# Side-chain changes in a nanobody against Kole_1919

The target is the UPF0102 protein Kole_1919 from Thermotogota: MDDMSLKKGKEFEERASKFLKKQGYKILARNVRYSFGELDIVARKGKTLVFVEVKGGNPDFPPRMRVDRAKLRRLELAAYKYIKDFSPKFEESRLDVIEVLSNGEINHLKGVGRW

The starting binder is a nanobody (VHH): QVQLVESGGGSAQPGGSLRLSCAVSGSKSSFVALGWFRQAPGKQRELVARIWARDGDTNYADSVKGRFTISRDNGWNTVYLQSNSLKPEDSAVYYCNVMVPGGSLFNLRHYWGQGTQVTVSS

Residues are numbered sequentially along each chain, not by an antibody scheme. All structures and changes in binding described here are computational predictions, not experimental observations.

The site is a target helix carrying Glu76, Tyr80, Ile83 and Lys84, together with a neighbouring loop and strand from Lys89 to Leu95. The binder's CDR1 and CDR2 loops meet the helix, while CDR3 touches the helix and pairs its backbone with the loop and strand. Each variant is made from, and compared with, the reference: the best design so far, initially the starting nanobody.

## Asp57Gln and Asn107Leu

Together, Asp57Gln in CDR2 and Asn107Leu in CDR3 are predicted to be tolerated. Gln57 trades a salt bridge to target Lys84 for a hydrogen bond. Leu107 lies against target Arg94, Gly113, Arg114 and Trp115, a patch that asparagine only grazes. The added packing may offset the lost charge pair. The reference stays.

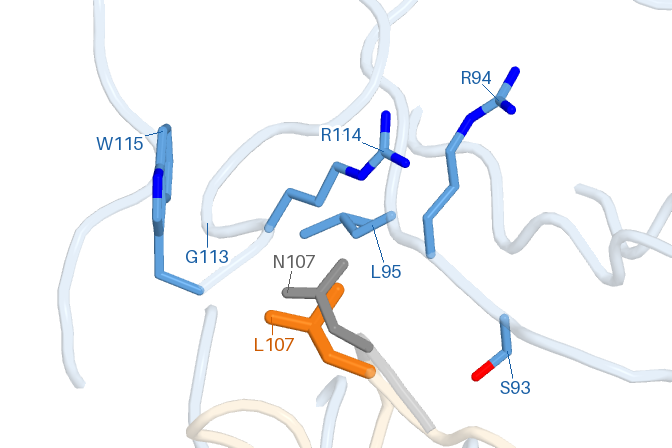
Asn107Leu, with the old side chain in gray, the new one in orange, and target residues including Arg94, Arg114 and Trp115 in blue. Throughout, dashed lines are the polar contacts of just the one model drawn; some don't hold up in repeat predictions, and the text doesn't count them.

## Arg50His and Trp52Val

With Arg50His and Trp52Val in CDR2, predicted affinity decreases sharply. In the reference, Trp52 covers target Tyr80, Ile83 and Lys84, whereas Arg50 is peripheral. The variant cannot be placed reliably, but valine is plausibly too small to span that helical surface.

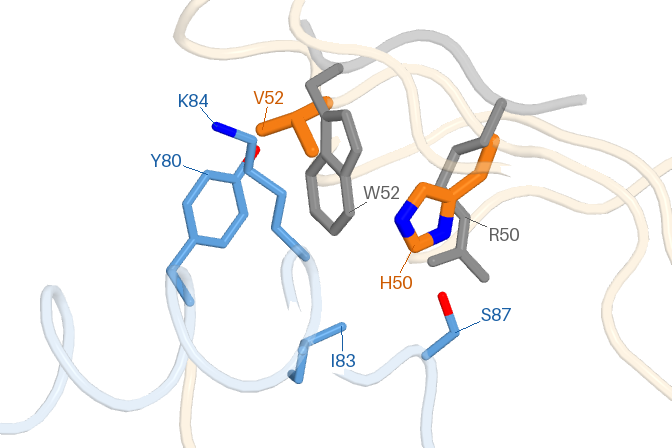
Trp52Val and Arg50His beside target Tyr80, Ile83, Lys84 and Ser87.

## Trp52Phe and His110Asn

Combining Trp52Phe with His110Asn in CDR3 leaves predicted affinity about the same. The smaller ring keeps target Tyr80 and Lys84 but loses Ile83. Asn110 gives up packing against target Phe90 and Glu91, yet preserves the backbone pairing with Glu91 and adds a hydrogen bond to the Phe90 backbone. Neither change is kept.

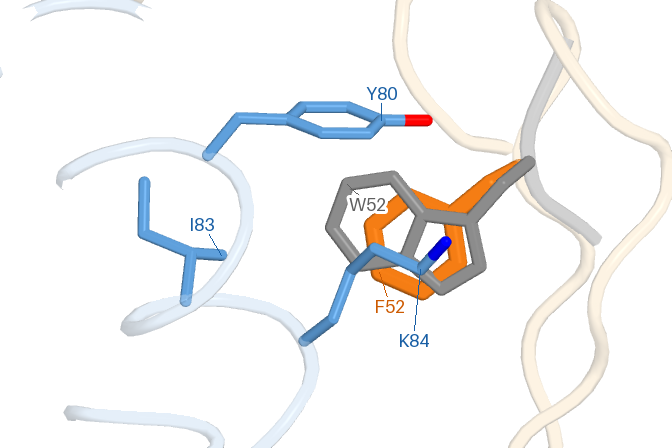
Trp52Phe with target Tyr80, Ile83 and Lys84.

## Arg54His and Leu108Tyr

The pairing of Arg54His in CDR2 and Leu108Tyr in CDR3 is predicted to be damaging. Histidine removes a positive charge near target Arg73, but nearly loses arginine's contact with Tyr80. Tyr108 retains leucine's contacts with target Phe90 and Ser93 and also reaches Glu76 and Ile83. Poorer packing at position 54 or extra bulk at 108 could be responsible.

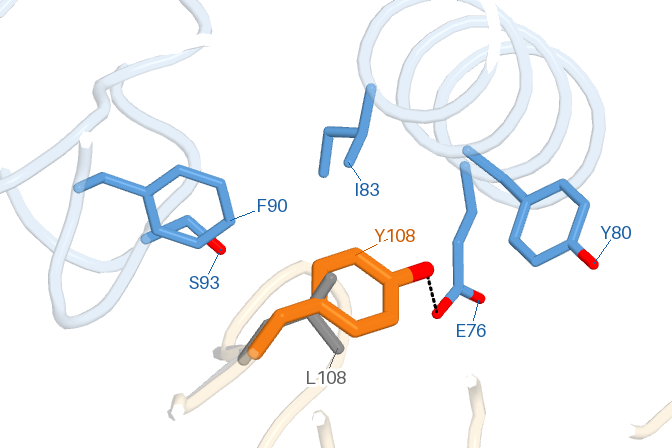
Leu108Tyr among target Glu76, Ile83, Phe90 and Ser93.

## Arg54Tyr and Asn107Leu

Arg54Tyr with Asn107Leu brings a large decrease in predicted affinity. Tyr54 makes no lasting contact, abandoning target Tyr80, and Leu107 now only brushes target Ser93 and Arg114. Because Leu107 is tolerated alongside Gln57, suspicion falls on the tyrosine, whose rigid ring may not fit where flexible arginine does.

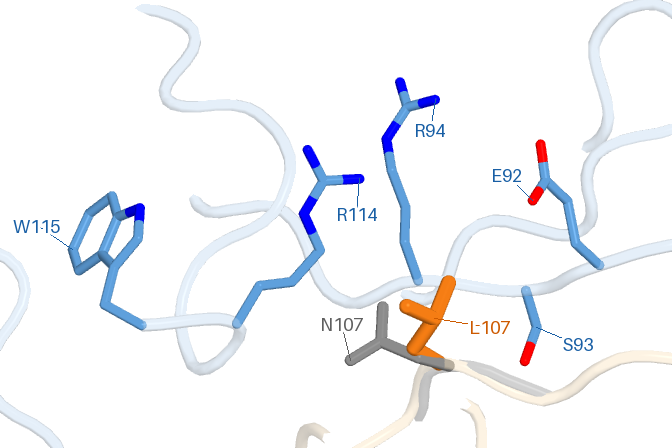
Asn107Leu near target Ser93, Arg94, Arg114 and Trp115.

## Trp52Phe and Asn59Ser

When Trp52Phe is joined by Asn59Ser in CDR2, predicted affinity decreases. Phe52 again misses target Ile83, and Ser59 loses asparagine's faint contact with target Lys84. Farther away, binder Phe106 loses its hydrogen bonds to target Ser93 and Arg94. The two Phe52 variants fare differently, which suggests that the accompanying change matters.

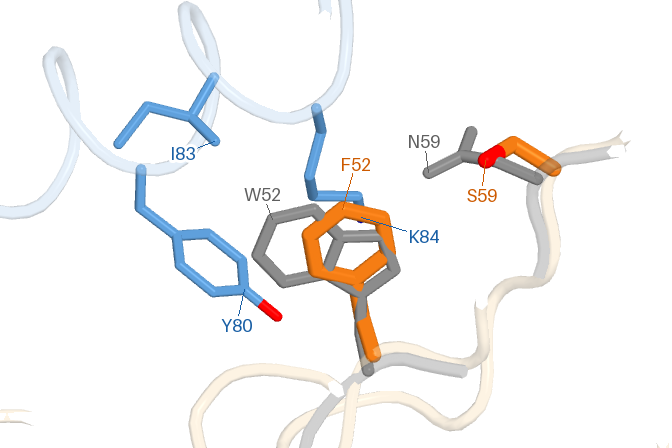
Trp52Phe and Asn59Ser beside target Tyr80, Ile83 and Lys84.

## Arg54Met and His110Leu

With Arg54Met and His110Leu, predicted affinity increases. Methionine is flexible like arginine but neutral, so it still rests on target Tyr80 without bringing a like charge near Arg73. Leu110 preserves histidine's packing against target Phe90 and Glu91, and its backbone pairing. Relief of repulsion and a more hydrophobic neighbour for Phe90 could both contribute. This variant becomes the reference.

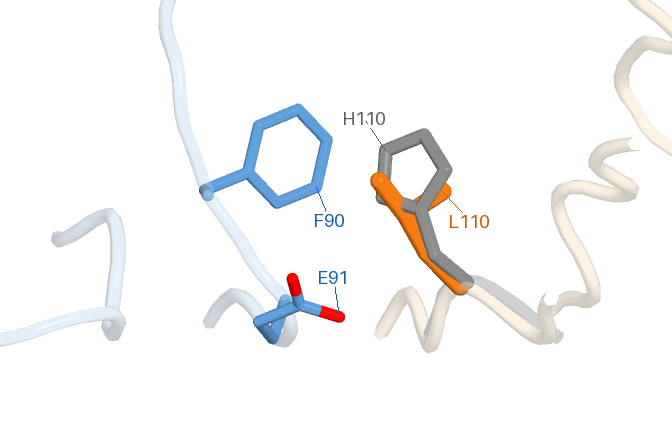
His110Leu with target Phe90 and Glu91.

## Asn107Asp and Leu110Pro

Introducing Asn107Asp and Leu110Pro is predicted to be severely damaging. No dependable model of the complex emerges. In the reference, Asn107 hardly meets the target, whereas Leu110 pairs its backbone with target Glu91. Proline lacks an amide hydrogen and restricts the backbone, making it the likelier cause.

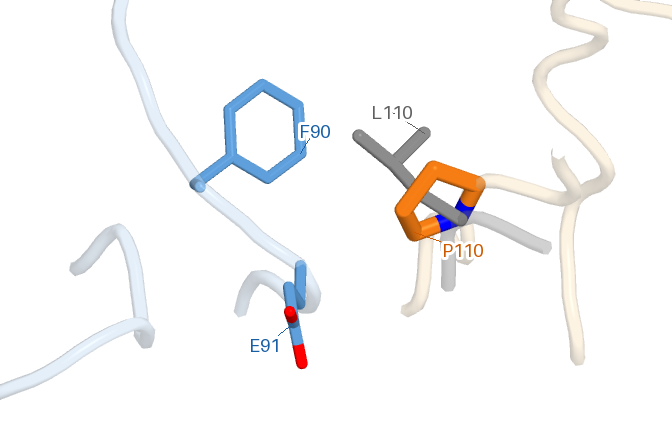
Leu110Pro with target Phe90 and Glu91.

## Gly102Gln and Asn107Asp

The CDR3 changes Gly102Gln and Asn107Asp are jointly predicted to be advantageous. Asp107 turns a marginal position into a salt-bridge partner for target Arg114. Elsewhere, binder Asp55 gains a hydrogen bond to target Tyr80, and binder Ser104 meets target Glu76. The charge pair is a plausible contributor, although Gln102, which like glycine has no stable contact, could help by shaping the loop. Both changes enter the reference.

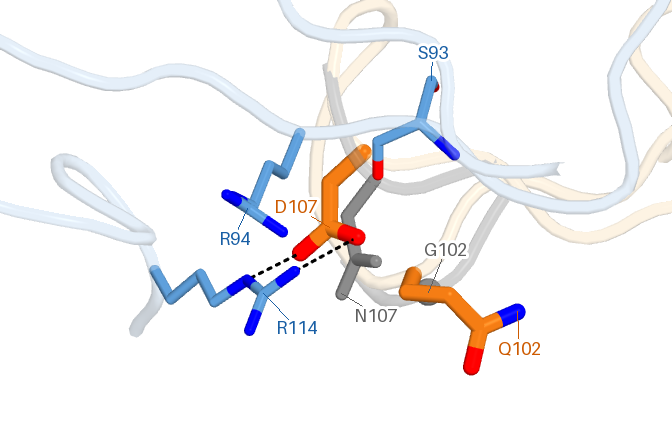
Asn107Asp and Gly102Gln with target Ser93, Arg94 and Arg114.

## Trp52Val and Leu110Ala

After Trp52Val and Leu110Ala, predicted affinity decreases steeply, and the binder's placement becomes uncertain. Both changes remove hydrophobic bulk, one over the target helix and the other beside target Phe90. Both Val52 variants thus fare badly, consistent with a need for a ring there, though neither isolates the change.

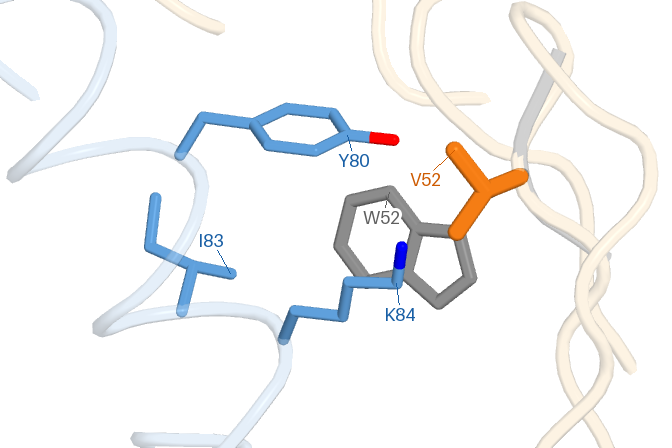
Trp52Val, overlaid on the reference pose, with target Tyr80, Ile83 and Lys84.

## Met54Asp and Leu110Tyr

Met54Asp plus Leu110Tyr is predicted to be strongly damaging. Tyr110 keeps leucine's contacts. Asp54 stays against target Tyr80, adding a hydrogen bond to it and a salt bridge to Lys84, but binder Asp55 and Asp57 respectively lose those same interactions. A third aspartate may merely compete with its neighbours while crowding negative charge into CDR2. A cost from the tyrosine is also possible.

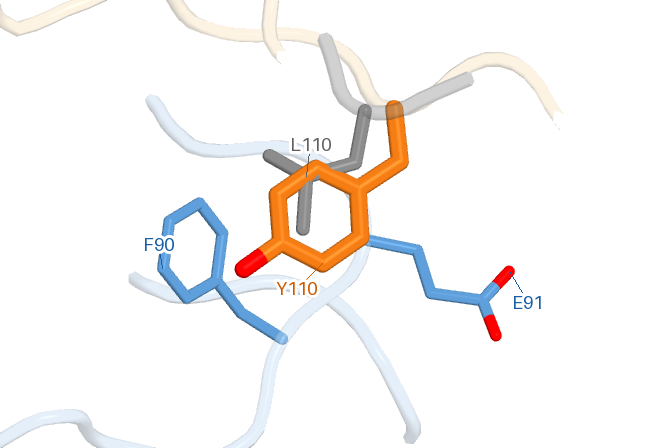
Leu110Tyr with target Phe90 and Glu91.

## Asn59Arg and Arg109Tyr

For Asn59Arg with Arg109Tyr in CDR3, predicted affinity decreases. The longer Arg59 engages target Lys84 and forms a salt bridge with Asp85. Tyr109 touches target Glu92 but cannot reproduce arginine's salt bridge to it. The original charge pair may be worth more than the new one, although contacts also shift elsewhere.

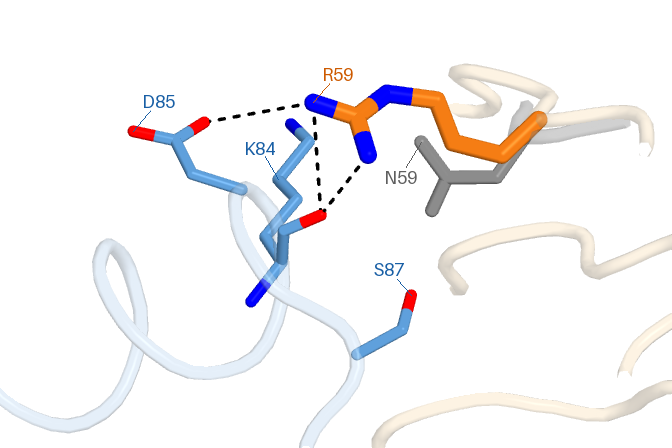
Asn59Arg near target Lys84, Asp85 and Ser87.

## Val32Met and Met54Val

Making Val32Met in CDR1 together with Met54Val greatly decreases predicted affinity. Met32 contacts target Tyr80 as valine does, but the short, branched Val54 scarcely reaches that ring. Binder Ser104 and Leu105 also lose interactions with target Glu76. Reach at position 54 probably matters, though Met32 may also disturb the fit.

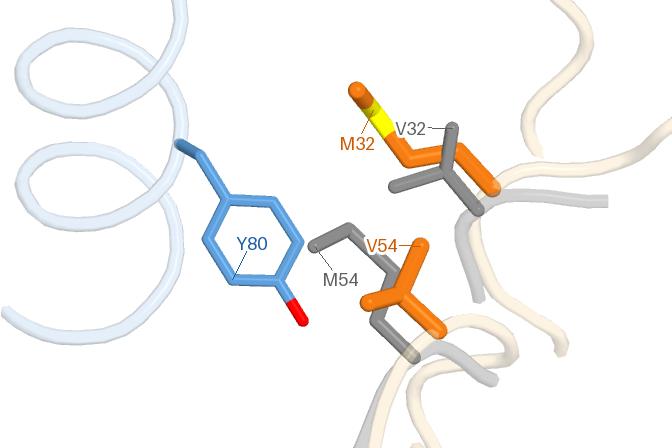
Val32Met and Met54Val around target Tyr80.

## Leu108Pro and Leu110Phe

Leu108Pro and Leu110Phe, in combination, are predicted to be highly damaging, and no trustworthy pose is found. In the reference, the Leu108 backbone hydrogen-bonds to target Ser93 in the middle of the paired stretch. Proline would be expected to interrupt this pairing, while the share due to Phe110 is unknown.

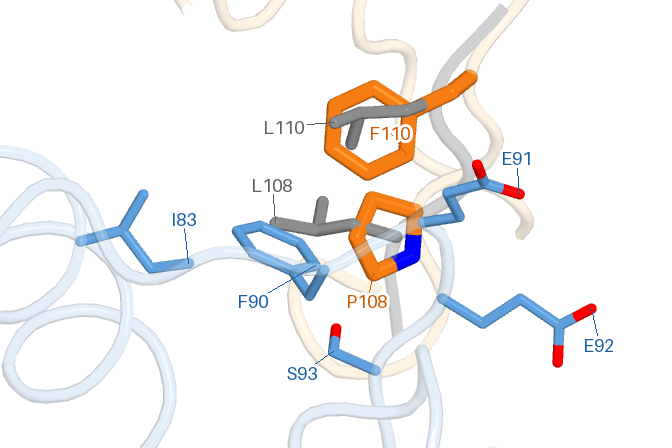
Leu108Pro and Leu110Phe with target Ile83 and Phe90 through Ser93.

## Phe106Tyr and Asp107Gly

With Phe106Tyr and Asp107Gly in CDR3, predicted affinity is essentially unchanged. Tyr106 occupies the same pocket as phenylalanine, among target Phe51, Leu72, Leu75, Glu76 and Leu95, and adds a hydrogen bond to the Gly113 backbone. Gly107 forfeits the salt bridge to target Arg114. Either the new bond compensates, or that bridge contributes little. The reference is retained.

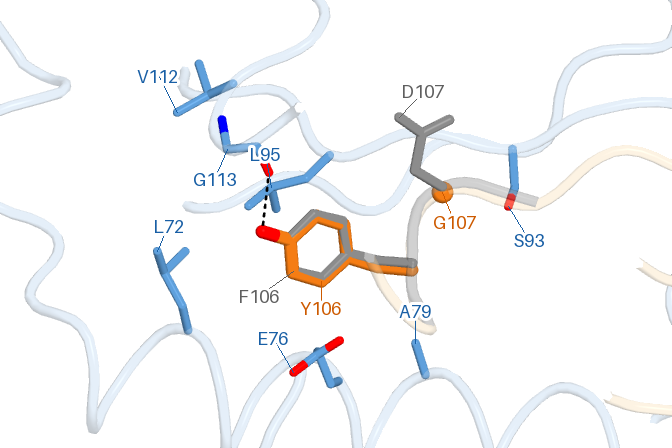
Phe106Tyr and Asp107Gly with target Leu72, Glu76, Leu95 and Gly113.

## Gly103Arg and Leu110Phe

Pairing Gly103Arg in CDR3 with Leu110Phe decreases predicted affinity. Where glycine makes little contact, Arg103 hydrogen-bonds to target Trp115 but sits close to the like charge of Arg114. Phe110 keeps its packing but loses the backbone bond to target Glu91. Repulsion and frayed pairing are both plausible causes.

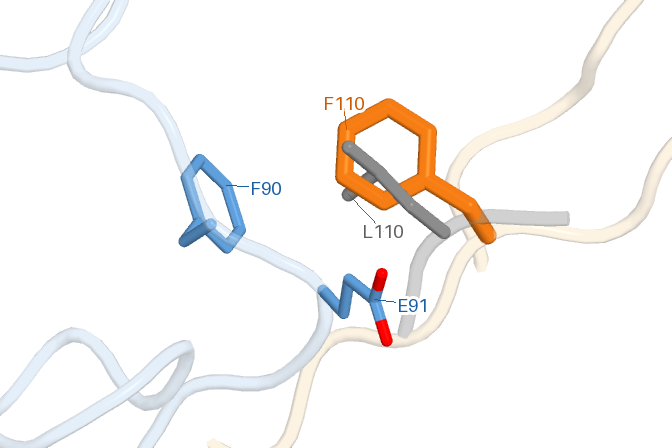
Leu110Phe with target Phe90 and Glu91.

## Leu105Ile and Phe106Leu

The adjacent CDR3 changes Leu105Ile and Phe106Leu are predicted to be tolerated. Ile105 stays against target Glu76 and also reaches Tyr80. Leu106 loses target Leu72 and Gly113 but holds the rest of the pocket and the backbone bonds, suggesting that an aromatic ring is not essential here. The reference stands.

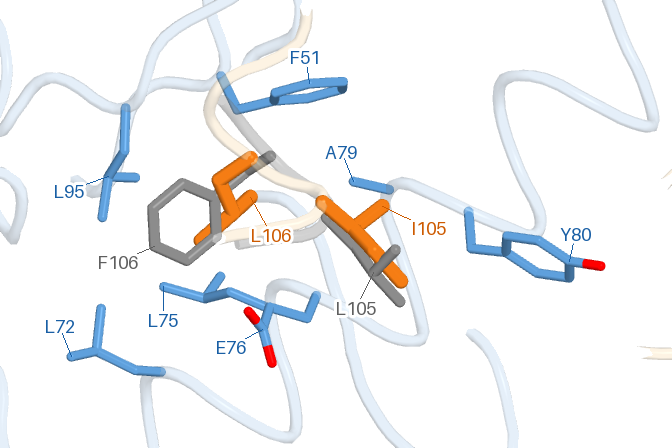
Phe106Leu and Leu105Ile among target Phe51, Leu75, Glu76, Tyr80 and Leu95.

## The resulting design

The best design overall carries Arg54Met, Gly102Gln, Asn107Asp and His110Leu. Its predicted affinity is far above that of the starting nanobody, and its interface is modelled with confidence.

Its sequence is: QVQLVESGGGSAQPGGSLRLSCAVSGSKSSFVALGWFRQAPGKQRELVARIWAMDGDTNYADSVKGRFTISRDNGWNTVYLQSNSLKPEDSAVYYCNVMVPQGSLFDLRLYWGQGTQVTVSS

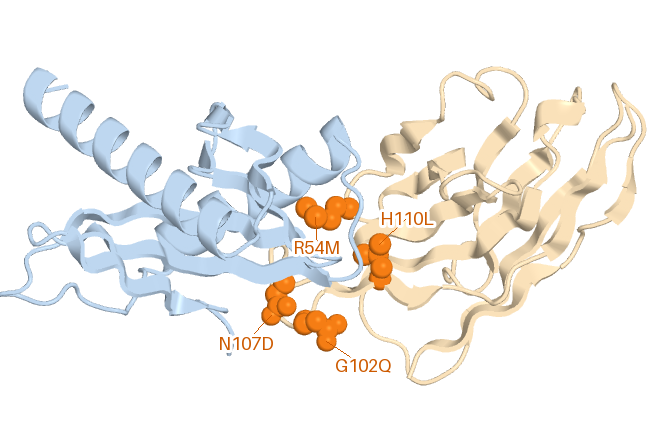
The final complex, with the target in pale blue, the binder in pale orange, and the side chains that differ from the start as orange spheres.

## What this target wants from a binder

Since the changes come in pairs, preferences at single positions are inferences. The predictions favor a CDR3 whose backbone at positions 106, 108 and 110 pairs with target Arg94, Ser93 and Glu91. Binder position 106 suits a sizeable hydrophobic side chain, whether phenylalanine, tyrosine or leucine, and leucines at 108 and 110 suit target Phe90. Binder Arg109 and Asp107 complement target Glu92 and Arg114, although Asp107 appears dispensable alongside Tyr106.

Against the helix, the predictions favor an aromatic ring at binder position 52, a neutral, flexible side chain such as methionine at 54 to reach target Tyr80, and acidic or polar partners for target Lys84 at binder positions 55 and 57.

They disfavor proline in the binder's paired stretch, valine at 52, and rings or short side chains at 54. Variants with alanine, phenylalanine or tyrosine at 110 also fare worse, and positive charge is best kept away from target Arg73 and Arg114.